# Antibody recognition of an Acetobacteraceae carrier domain

The target was a carrier domain-containing protein from Acetobacteraceae: MLQLAAIPSIPHLPRLRTVLCDVLGVPHAKASLDLDLAEALACDEHDRHEVVVAMDVHYGIAVRDDEVEACETIADILRLVAAKHAQERRLYN

The starting antibody Fv, numbered sequentially along each chain, was: VH: EVQLVESGGGLVQPGKSLKLSCEASGFTFDDYNMHWVRQAPGRGLESVAYISDDGSSTKYADAVKGRFTVSRDNAKNLLFLQMNILKSEDTAMYYCARDPLGLEYWGQGTMVTVSS VL: DIQMTQSPSSLPASLGDRVTINCQASQDIRRNLNWYQQKPGKAPKLLIYYTNVLADGVPSRFSGSGSGRDSSFTISSLESEDIGSYYCQQDRRRPLTFGPGTKLEIK

Folding the sequences together gives this model.
């Protein structure tokens, strides 16, 4: 019998960006994709871990702390999350 | 769905100016960074200009810095490339493209020929 | 700017061959490496992003690997429709930069 558990849809790019801004504490300003996590947002190890937790909680995507550490910008996190989502879709196809 | 359409290319003399446009549709334009990429006949791909989603940040290839200006009108879903002081080595097909998950969407290109 | 190189520049191959194209960056680009195919007269087509993620609709015979400064692209079994030019491109730093390209030819 096929498993019927749906893989959560990754939200439209703007929604994922909004979730990341909320997690990282970027108030009201629309964060540029180029925004540097360390220099502009003072994003530390704890903040990066909160991204890992948020991806699991909101989307069921398993992202490792060291993978988020390798990200320098919000765009990098979007690429990582999209890559993980694509990987999980392949497993269920 | 997602479409990018370039226009404004043509034949121009060296030293003259030309303005290219790219019209975007099928997506929320102001959520994405945009790029101009060119390809001279028989040559490889060269990134020319970058502009951030809100227009606040731009970057240029060294070969065009000081001569080309990228801009965008987010209310009209338009991307522009103002090309001044054109040189024969600027002869190329010019594409607009959308990031950040690779350059997944490209326009058809508009040809710019700089010749006497 | 980050300089990108590719090898080989021209690659004659036979149908069914395993084909590998290498790409090097002048500095660490982590996994920020994309691959494009271009056919004559056409806009480039994204095949792979983030080192090894196939773009939608791309056949599984295409693959990518690498990290840091070194990346590679492989076609497991060459088909006639794979003729064209292949470009690597980094998106770690702006401006985005492309490798010089590899022209894949059937011999």
């Amino acid at each position: 019998m096929l498993q019927l558990a749906a893989i959560p849809s990754i939200p439209h790019l703007p929604r994922l960006r909004t979730v990341l801004c909320d997690v990282l504490g970027v108030p009201h300003a629309k964060a540029s994709l180029d925004l540097d996590l360390a220099e502009a947002l003072a994003c530390d190890e704890h903040d990066r871990h909160e991204v890992v937790v948020a991806m699991d909680v909101h989307y069921g995507i398993a992202v490792r702390d060291d993978e988020v550490e390798a990200c320098e910008t919000i765009a990098d996190i979007l690429r990582l999350v999209a890559a993980k989502h694509a990987q999980e879709r392949r497993l269920y196809n | 769905e997602v479409q990018l359409v370039e226009s404004g290319g043509g034949l121009v003399q060296p030293g003259k100016s030309l303005k290219l446009s790219c019209e975007a549709s099928g997506f929320t334009f102001d959520d994405y960074n945009m790029h101009w990429v060119r390809q001279a006949p028989g040559r490889g791909l060269e990134s020319v200009a970058y502009i951030s989603d809100d227009g606040s940040s731009t970057k240029y290839a060294d070969a065009v810095k000081g001569r080309f200006t990228v801009s965008r009108d987010n209310a009209k879903n338009l991307l522009f490339l103002q090309m001044n002081i054109l040189k024969s080595e600027d002869t190329a097909m010019y594409y607009c493209a959308r990031d950040p998950l690779g350059l997944e969407y490209w326009g058809q290109g508009t040809m710019v020929t700089v010749s006497s | 700017d980050i300089q990108m190189t590719q090898s080989p520049s021209s690659l004659p191959a036979s149908l069914g061959d395993r084909v590998t194209i290498n790409c090097q960056a002048s500095q660490d680009i982590r996994r920020n490496l994309n691959w494009y195919q271009q056919k004559p007269g056409k806009a480039p087509k994204l095949l792979i992003y983030y080192t090894n993620v196939l773009a939608d609709g791309v056949p599984s015979r295409f693959s990518g690997s690498g990290s840091g400064r070194d990346s590679s692209f492989t076609i497991s079994s060459l088909e006639s429709e794979d003729i064209g030019s292949y470009y690597c491109q980094q998106d770690r730093r702006r401006p985005l930069t492309f490798g010089p390209g590899t022209k894949l030819e059937i011999k």

Every structure and every effect on binding described here was computed rather than measured.

## Around target Asp34 and the interface rim

The first variant put leucine in place of heavy Asp31 and asparagine in place of heavy Tyr50. The aspartate had rested against target Pro14, with a backbone hydrogen bond to Arg17, and the tyrosine had packed and hydrogen-bonded against target Asp34. Per the model, the pair probably impaired recognition severely. No reliable pose emerged, so neither replacement could be singled out.

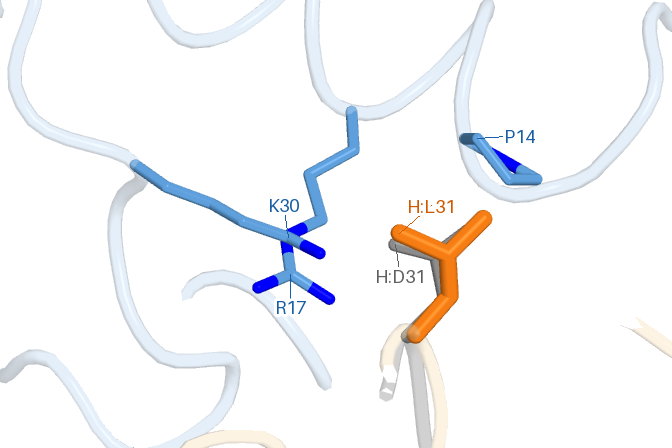
Leucine in place of heavy Asp31, laid onto the earlier pose near target Pro14, Arg17 and Lys30, with the old side chain gray, the new one orange and target residues blue. Only one of the repeated predictions is pictured each time, with dashes for its possible hydrogen bonds; the text goes by what most predictions agree on, which may be fewer bonds.

Leucine was next tried in place of light Arg94, which had formed a salt bridge with target Asp34. After this replacement, the binder was predicted to bind tighter, and the variant became the current lead. Leucine made no steady target contact, so the contacts did not explain the gain. Possibly the bridge had not repaid the cost of immobilizing and desolvating a flexible, charged side chain.

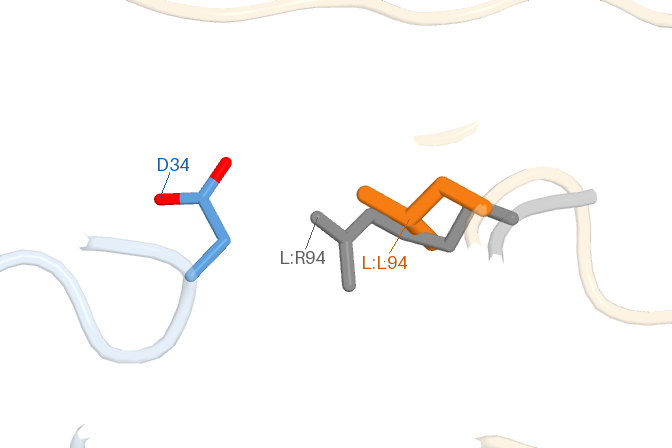
Leucine in place of light Arg94, beside target Asp34.

Alanine in place of light Thr51, a residue with no steady target contact, appeared in the model to leave binding unaffected. Alanine did not engage the target either, and the replacement was not kept.

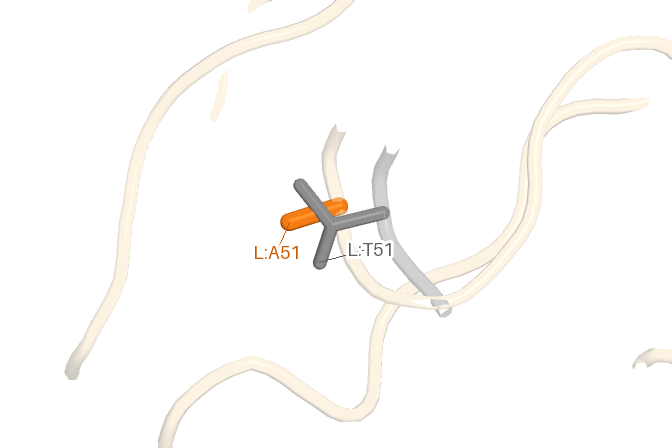
Alanine in place of light Thr51, with no target residue close enough to draw.

## Near target Leu33

One variant combined methionine in place of heavy Asn33, which had packed against target Leu33, with phenylalanine in place of heavy Leu103, which had no lasting contact. The modelled binder plausibly bound better, and both replacements entered the current lead.

Methionine reached target Ala75 as well as Leu33, while phenylalanine stayed off the target. Heavy Asp53 gained packing and a hydrogen bond with target Leu33, and heavy Asp99 formed a salt bridge with target Arg79. Hydrogen bonds from the heavy Pro100 backbone to target Arg79, and from light Asn32 to target Asp76, disappeared. A longer nonpolar side chain may have suited this hydrophobic patch, though an indirect contribution from phenylalanine could not be excluded.

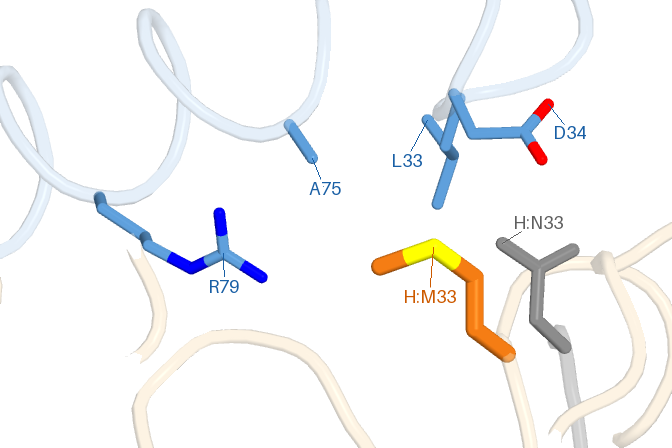
Methionine in place of heavy Asn33, among target Leu33, Asp34, Ala75 and Arg79.

Alanine was then tried again in place of light Thr51, which still lay clear of the target. It probably made no difference to predicted binding, again formed no contact, and was left out.

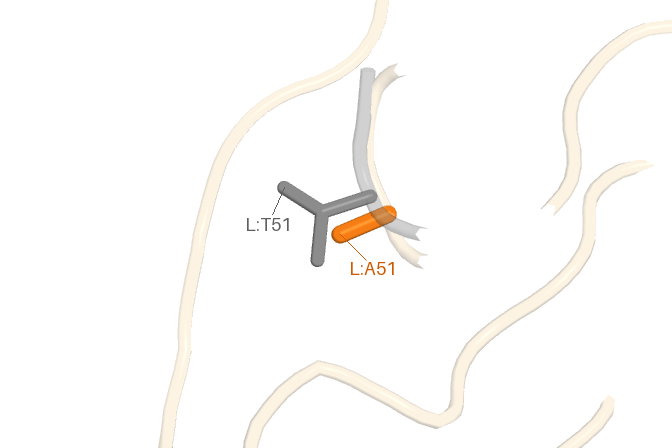
Alanine in place of light Thr51, with no target residue near enough to show.

## The helical face bearing target Arg79

The next variant carried asparagines in place of heavy Tyr50 and Asp99, valine in place of heavy Leu101, and isoleucine in place of light Tyr50. Heavy Tyr50 had held target Asp34, and heavy Asp99 had paired with target Arg79. The leucine had packed against target Leu13, Leu78, Arg79 and Ala82, and the light tyrosine against target Arg79, Leu80 and Ala83.

Predicted affinity declined steeply from the current lead, and the antibody adopted a different pose. Heavy Asn50 had no steady partner, heavy Asn99 bonded to the backbone of target Val57 and His58, and the valine and isoleucine settled around target Val19. Weakening several anchors together had probably destabilized the original arrangement.

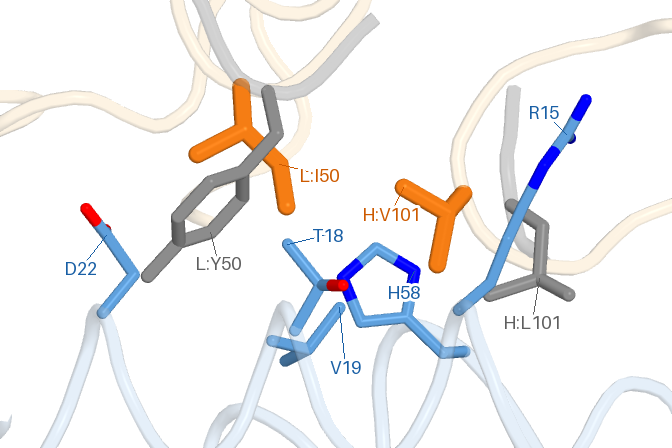
Valine in place of heavy Leu101 and isoleucine in place of light Tyr50, with the earlier binder laid onto the variant's pose near target Arg15, Thr18, Val19, Asp22 and His58.

Another variant put histidine in place of heavy Tyr32, isoleucine in place of heavy Tyr50, serine in place of light Tyr50 and aspartate in place of light Arg92. The tyrosines had touched target Leu13, Asp34 and the Arg79 helix, respectively. The arginine had bonded to the target Ala70 backbone and formed salt bridges with Glu72 and Asp76. Per the model, recognition was probably badly impaired, and no dependable pose was found. Placing a negative charge beside target carboxylates was one plausible cause, and lost aromatic packing another.

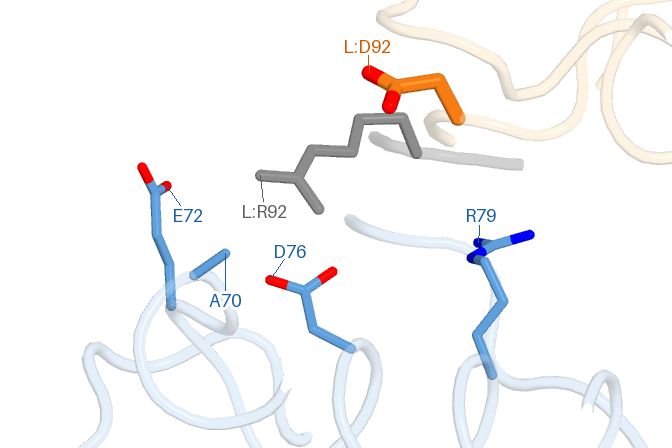
Aspartate in place of light Arg92, with target Ala70, Glu72, Asp76 and Arg79.

Leucine alone was tried in place of light Asp91, which had held target Arg79 through packing, a salt bridge and a backbone hydrogen bond. Afterward the binder was predicted to bind far more loosely. Leucine kept only the packing, and light Tyr50 lost its contact with target Arg79, although the heavy Pro100 backbone regained its bond there. The arginine apparently needed a countercharge that a nonpolar side chain of similar size could not supply.

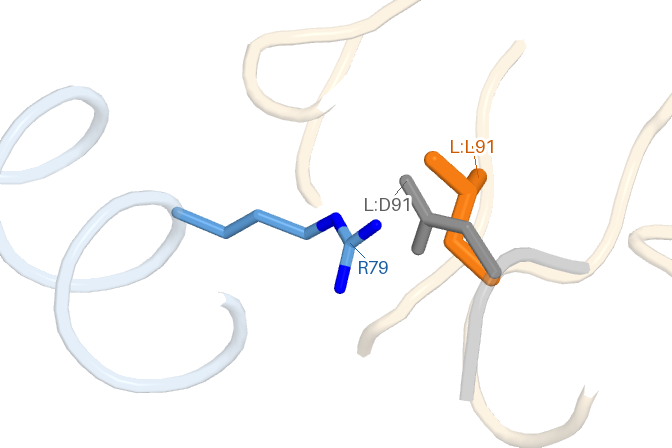
Leucine in place of light Asp91, beside target Arg79.

Tyrosine in place of light Asp91 was then combined with three heavy replacements: valine in place of Tyr32, histidine in place of Tyr50 and methionine in place of Leu101. The old residues had contacted target Arg79, Leu13, Asp34 and the Leu78 patch, respectively. In the model, this set appeared to impair binding greatly. Histidine preserved the hydrogen bond to target Asp34, but valine only grazed Leu13, and methionine packed against Ile10 and Ala82 instead of the leucine's broader patch. Light Tyr91 touched target Arg79 without balancing its charge, a likely contributor given the preceding variant.

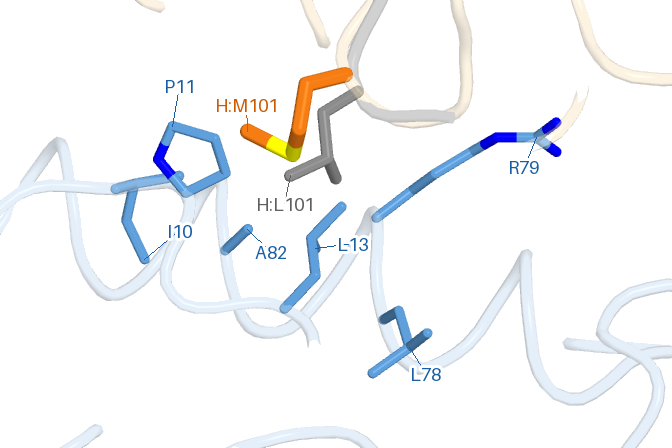
Methionine in place of heavy Leu101, among target Ile10, Pro11, Leu13, Leu78, Arg79 and Ala82.

## Target Arg17 and the Ser32 loop

Four heavy replacements came together: glycine in place of Asp31, phenylalanine in place of Tyr50, isoleucine in place of Asp53 and glutamate in place of Asp54. Asp31 and Asp53 had both formed salt bridges with target Arg17, and Asp53 had also hydrogen-bonded to target Ser32 and the Leu33 backbone. Tyr50 had bonded to target Asp34, while Asp54 only brushed target Ser32. The modelled binder plausibly bound far worse and had no trustworthy pose. Removing the acidic partners of target Arg17 along with the tyrosine hydroxyl may have dismantled this polar network.

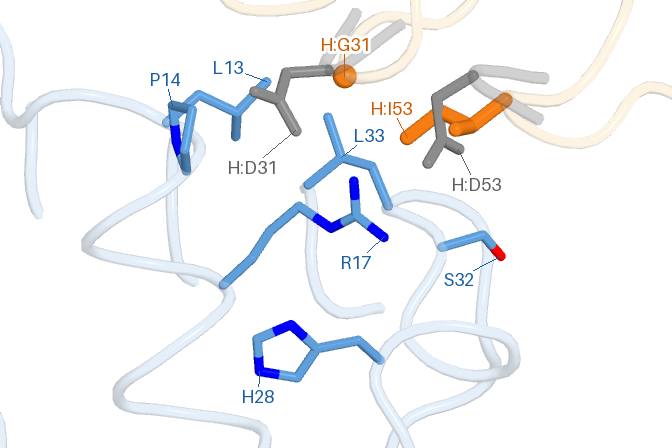
Isoleucine in place of heavy Asp53 and glycine in place of heavy Asp31, with target Leu13, Pro14, Arg17, His28, Ser32 and Leu33.

The following variant had serine in place of heavy Asp53, aspartate in place of heavy Ser56, threonine in place of heavy Asp99 and glutamate in place of light Asp91. Heavy Ser56 had skimmed target Ser32, heavy Asp53 had paired with target Arg17, and the other aspartates had paired with target Arg79. Together the replacements probably caused a large loss of predicted binding. Glutamate kept the salt bridge but not the backbone hydrogen bond. Serine barely reached the target, and heavy Asp56 and Thr99 found no steady partners. The relocated negative charge apparently could not stand in for heavy Asp53, though no replacement was isolated.

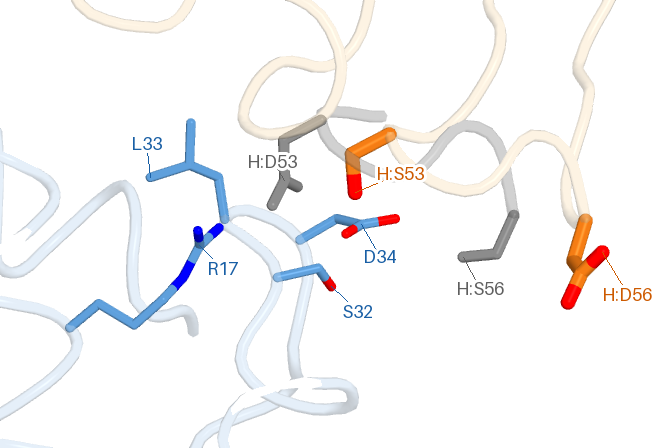
Serine in place of heavy Asp53 and aspartate in place of heavy Ser56, near target Arg17, Ser32, Leu33 and Asp34.

## The patch around target Leu13 and Leu78

Phenylalanine in place of heavy Asp53 was accompanied by isoleucine in place of heavy Tyr32, valine in place of heavy Leu101 and lysine in place of light Arg92. The old residues had engaged, respectively, target Arg17 and the Ser32 loop, Leu13, the Leu78 patch, and Ala70, Glu72 and Asp76. Computed affinity fell far below the current lead. Phenylalanine packed against target Ala31 and Ser32 without polar bonds, and isoleucine scarcely touched Leu13. Valine met only target Ile10 and Ala82, while lysine lost Glu72. Poorer hydrophobic filling and lost charge pairing may both have contributed.

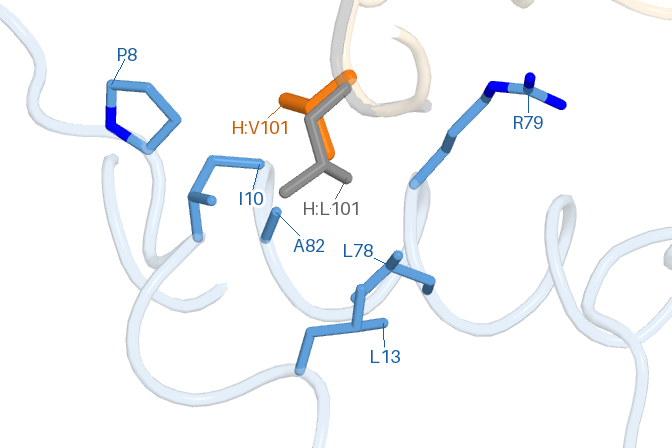
Valine in place of heavy Leu101, among target Pro8, Ile10, Leu13, Leu78, Arg79 and Ala82.

Another combination put lysine in place of heavy Ser56, isoleucine in place of heavy Pro100, alanine in place of light Val53 and methionine in place of light Ala55. The proline had packed against target Leu33 and Arg79, and the valine against Ala83 and Gln87. The serine and alanine had merely grazed target Ser32 and Arg90, respectively. Per the model, recognition was probably enhanced, and all four replacements passed into the current lead.

Isoleucine packed against target Leu13, Leu33 and Leu78, with a backbone hydrogen bond to Arg79. Methionine reached target Ile10, alanine retained Ala83, and lysine made no steady contact. Light Tyr49 gained a hold on target Ala82, and light Asn32 recovered its bond to target Asp76. Fuller nonpolar packing may have outweighed the contacts lost, which included heavy Asp31's salt bridge and heavy Tyr32's packing, but the credit could not be divided.

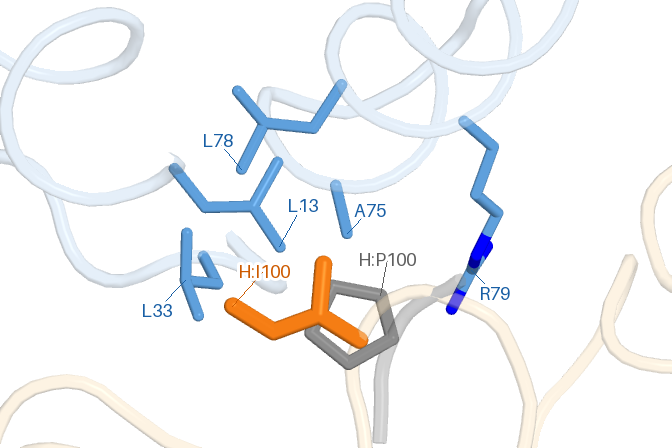
Isoleucine in place of heavy Pro100, among target Leu13, Leu33, Ala75, Leu78 and Arg79.

A further variant placed tyrosine at heavy Ser52, glutamate at heavy Leu101, threonine at light Asn32 and arginine at light Tyr50. The serine had brushed target Asp34, and the asparagine had bonded to target Asp76. The leucine and tyrosine had packed along the Arg79 helix, the leucine also reaching target Ile10 and Leu13. The binder was now expected to bind much more loosely, and no convincing pose formed. Charges at two largely nonpolar packing sites were a plausible cause.

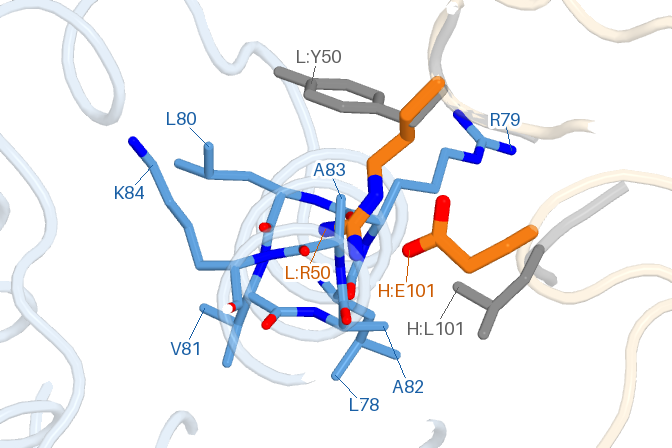
Glutamate in place of heavy Leu101 and arginine in place of light Tyr50, laid onto the earlier pose beside target Leu78 through Lys84.

Leucine in place of heavy Ile100, which had packed among the target leucines, was tested with three light replacements: alanine in place of Thr51, asparagine in place of Leu94 and tyrosine in place of Leu96. Of those three, only Leu94 had even grazed the target, at Asp34. Modelled binding appeared essentially unaffected, and the current lead stayed. Heavy Leu100 kept the isoleucine's contacts and added target Ala75, and light Tyr96 hydrogen-bonded to target Arg79. Light Ala51 and Asn94 made no steady contact. Either branched side chain seemed to suit the patch, and extra contacts did not guarantee a gain.

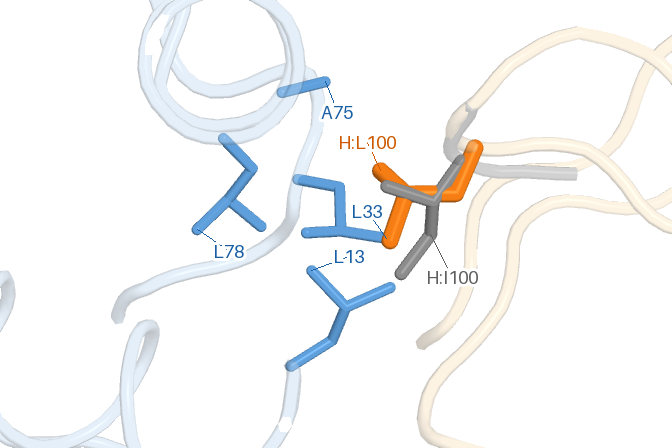
Leucine in place of heavy Ile100, among target Leu13, Leu33, Ala75 and Leu78.

## What the predictions favored

The best design carried heavy Met33, Lys56, Ile100 and Phe103 with light Ala53, Met55 and Leu94. It had a confidently modelled interface and was predicted to bind far better than the starting antibody.

Its sequence was: VH: EVQLVESGGGLVQPGKSLKLSCEASGFTFDDYMMHWVRQAPGRGLESVAYISDDGKSTKYADAVKGRFTVSRDNAKNLLFLQMNILKSEDTAMYYCARDILGFEYWGQGTMVTVSS VL: DIQMTQSPSSLPASLGDRVTINCQASQDIRRNLNWYQQKPGKAPKLLIYYTNALMDGVPSRFSGSGSGRDSSFTISSLESEDIGSYYCQQDRRLPLTFGPGTKLEIK

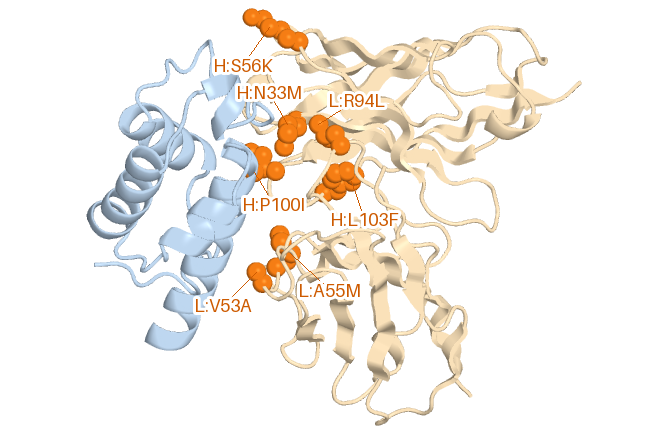
The whole final complex, with the target pale blue, the binder pale orange and side chains that differ from the start as orange spheres.

The predictions favored substantial nonpolar side chains against target Ile10, Leu13, Leu33 and Leu78: methionine at heavy 33 and light 55, isoleucine or leucine at heavy 100, and leucine at heavy 101. Around these, they favored matched charges, with light Asp91 against target Arg79, heavy Asp53 against target Arg17 and light Arg92 against target Glu72. Tyrosine was favored at heavy 50 for bonding to target Asp34, and at light 50 for covering the Arg79 helix.

Light Asp91 had the most direct support, since the other anchors were replaced only in combinations. Light 51 tolerated alanine, and light 94 did better with leucine than with a salt-bridging arginine. The changes to avoid, on these predictions, were removing the acidic partners of target Arg79 or Arg17, giving up either Tyr50, shortening or charging heavy Leu101, and reversing the charge of light Arg92.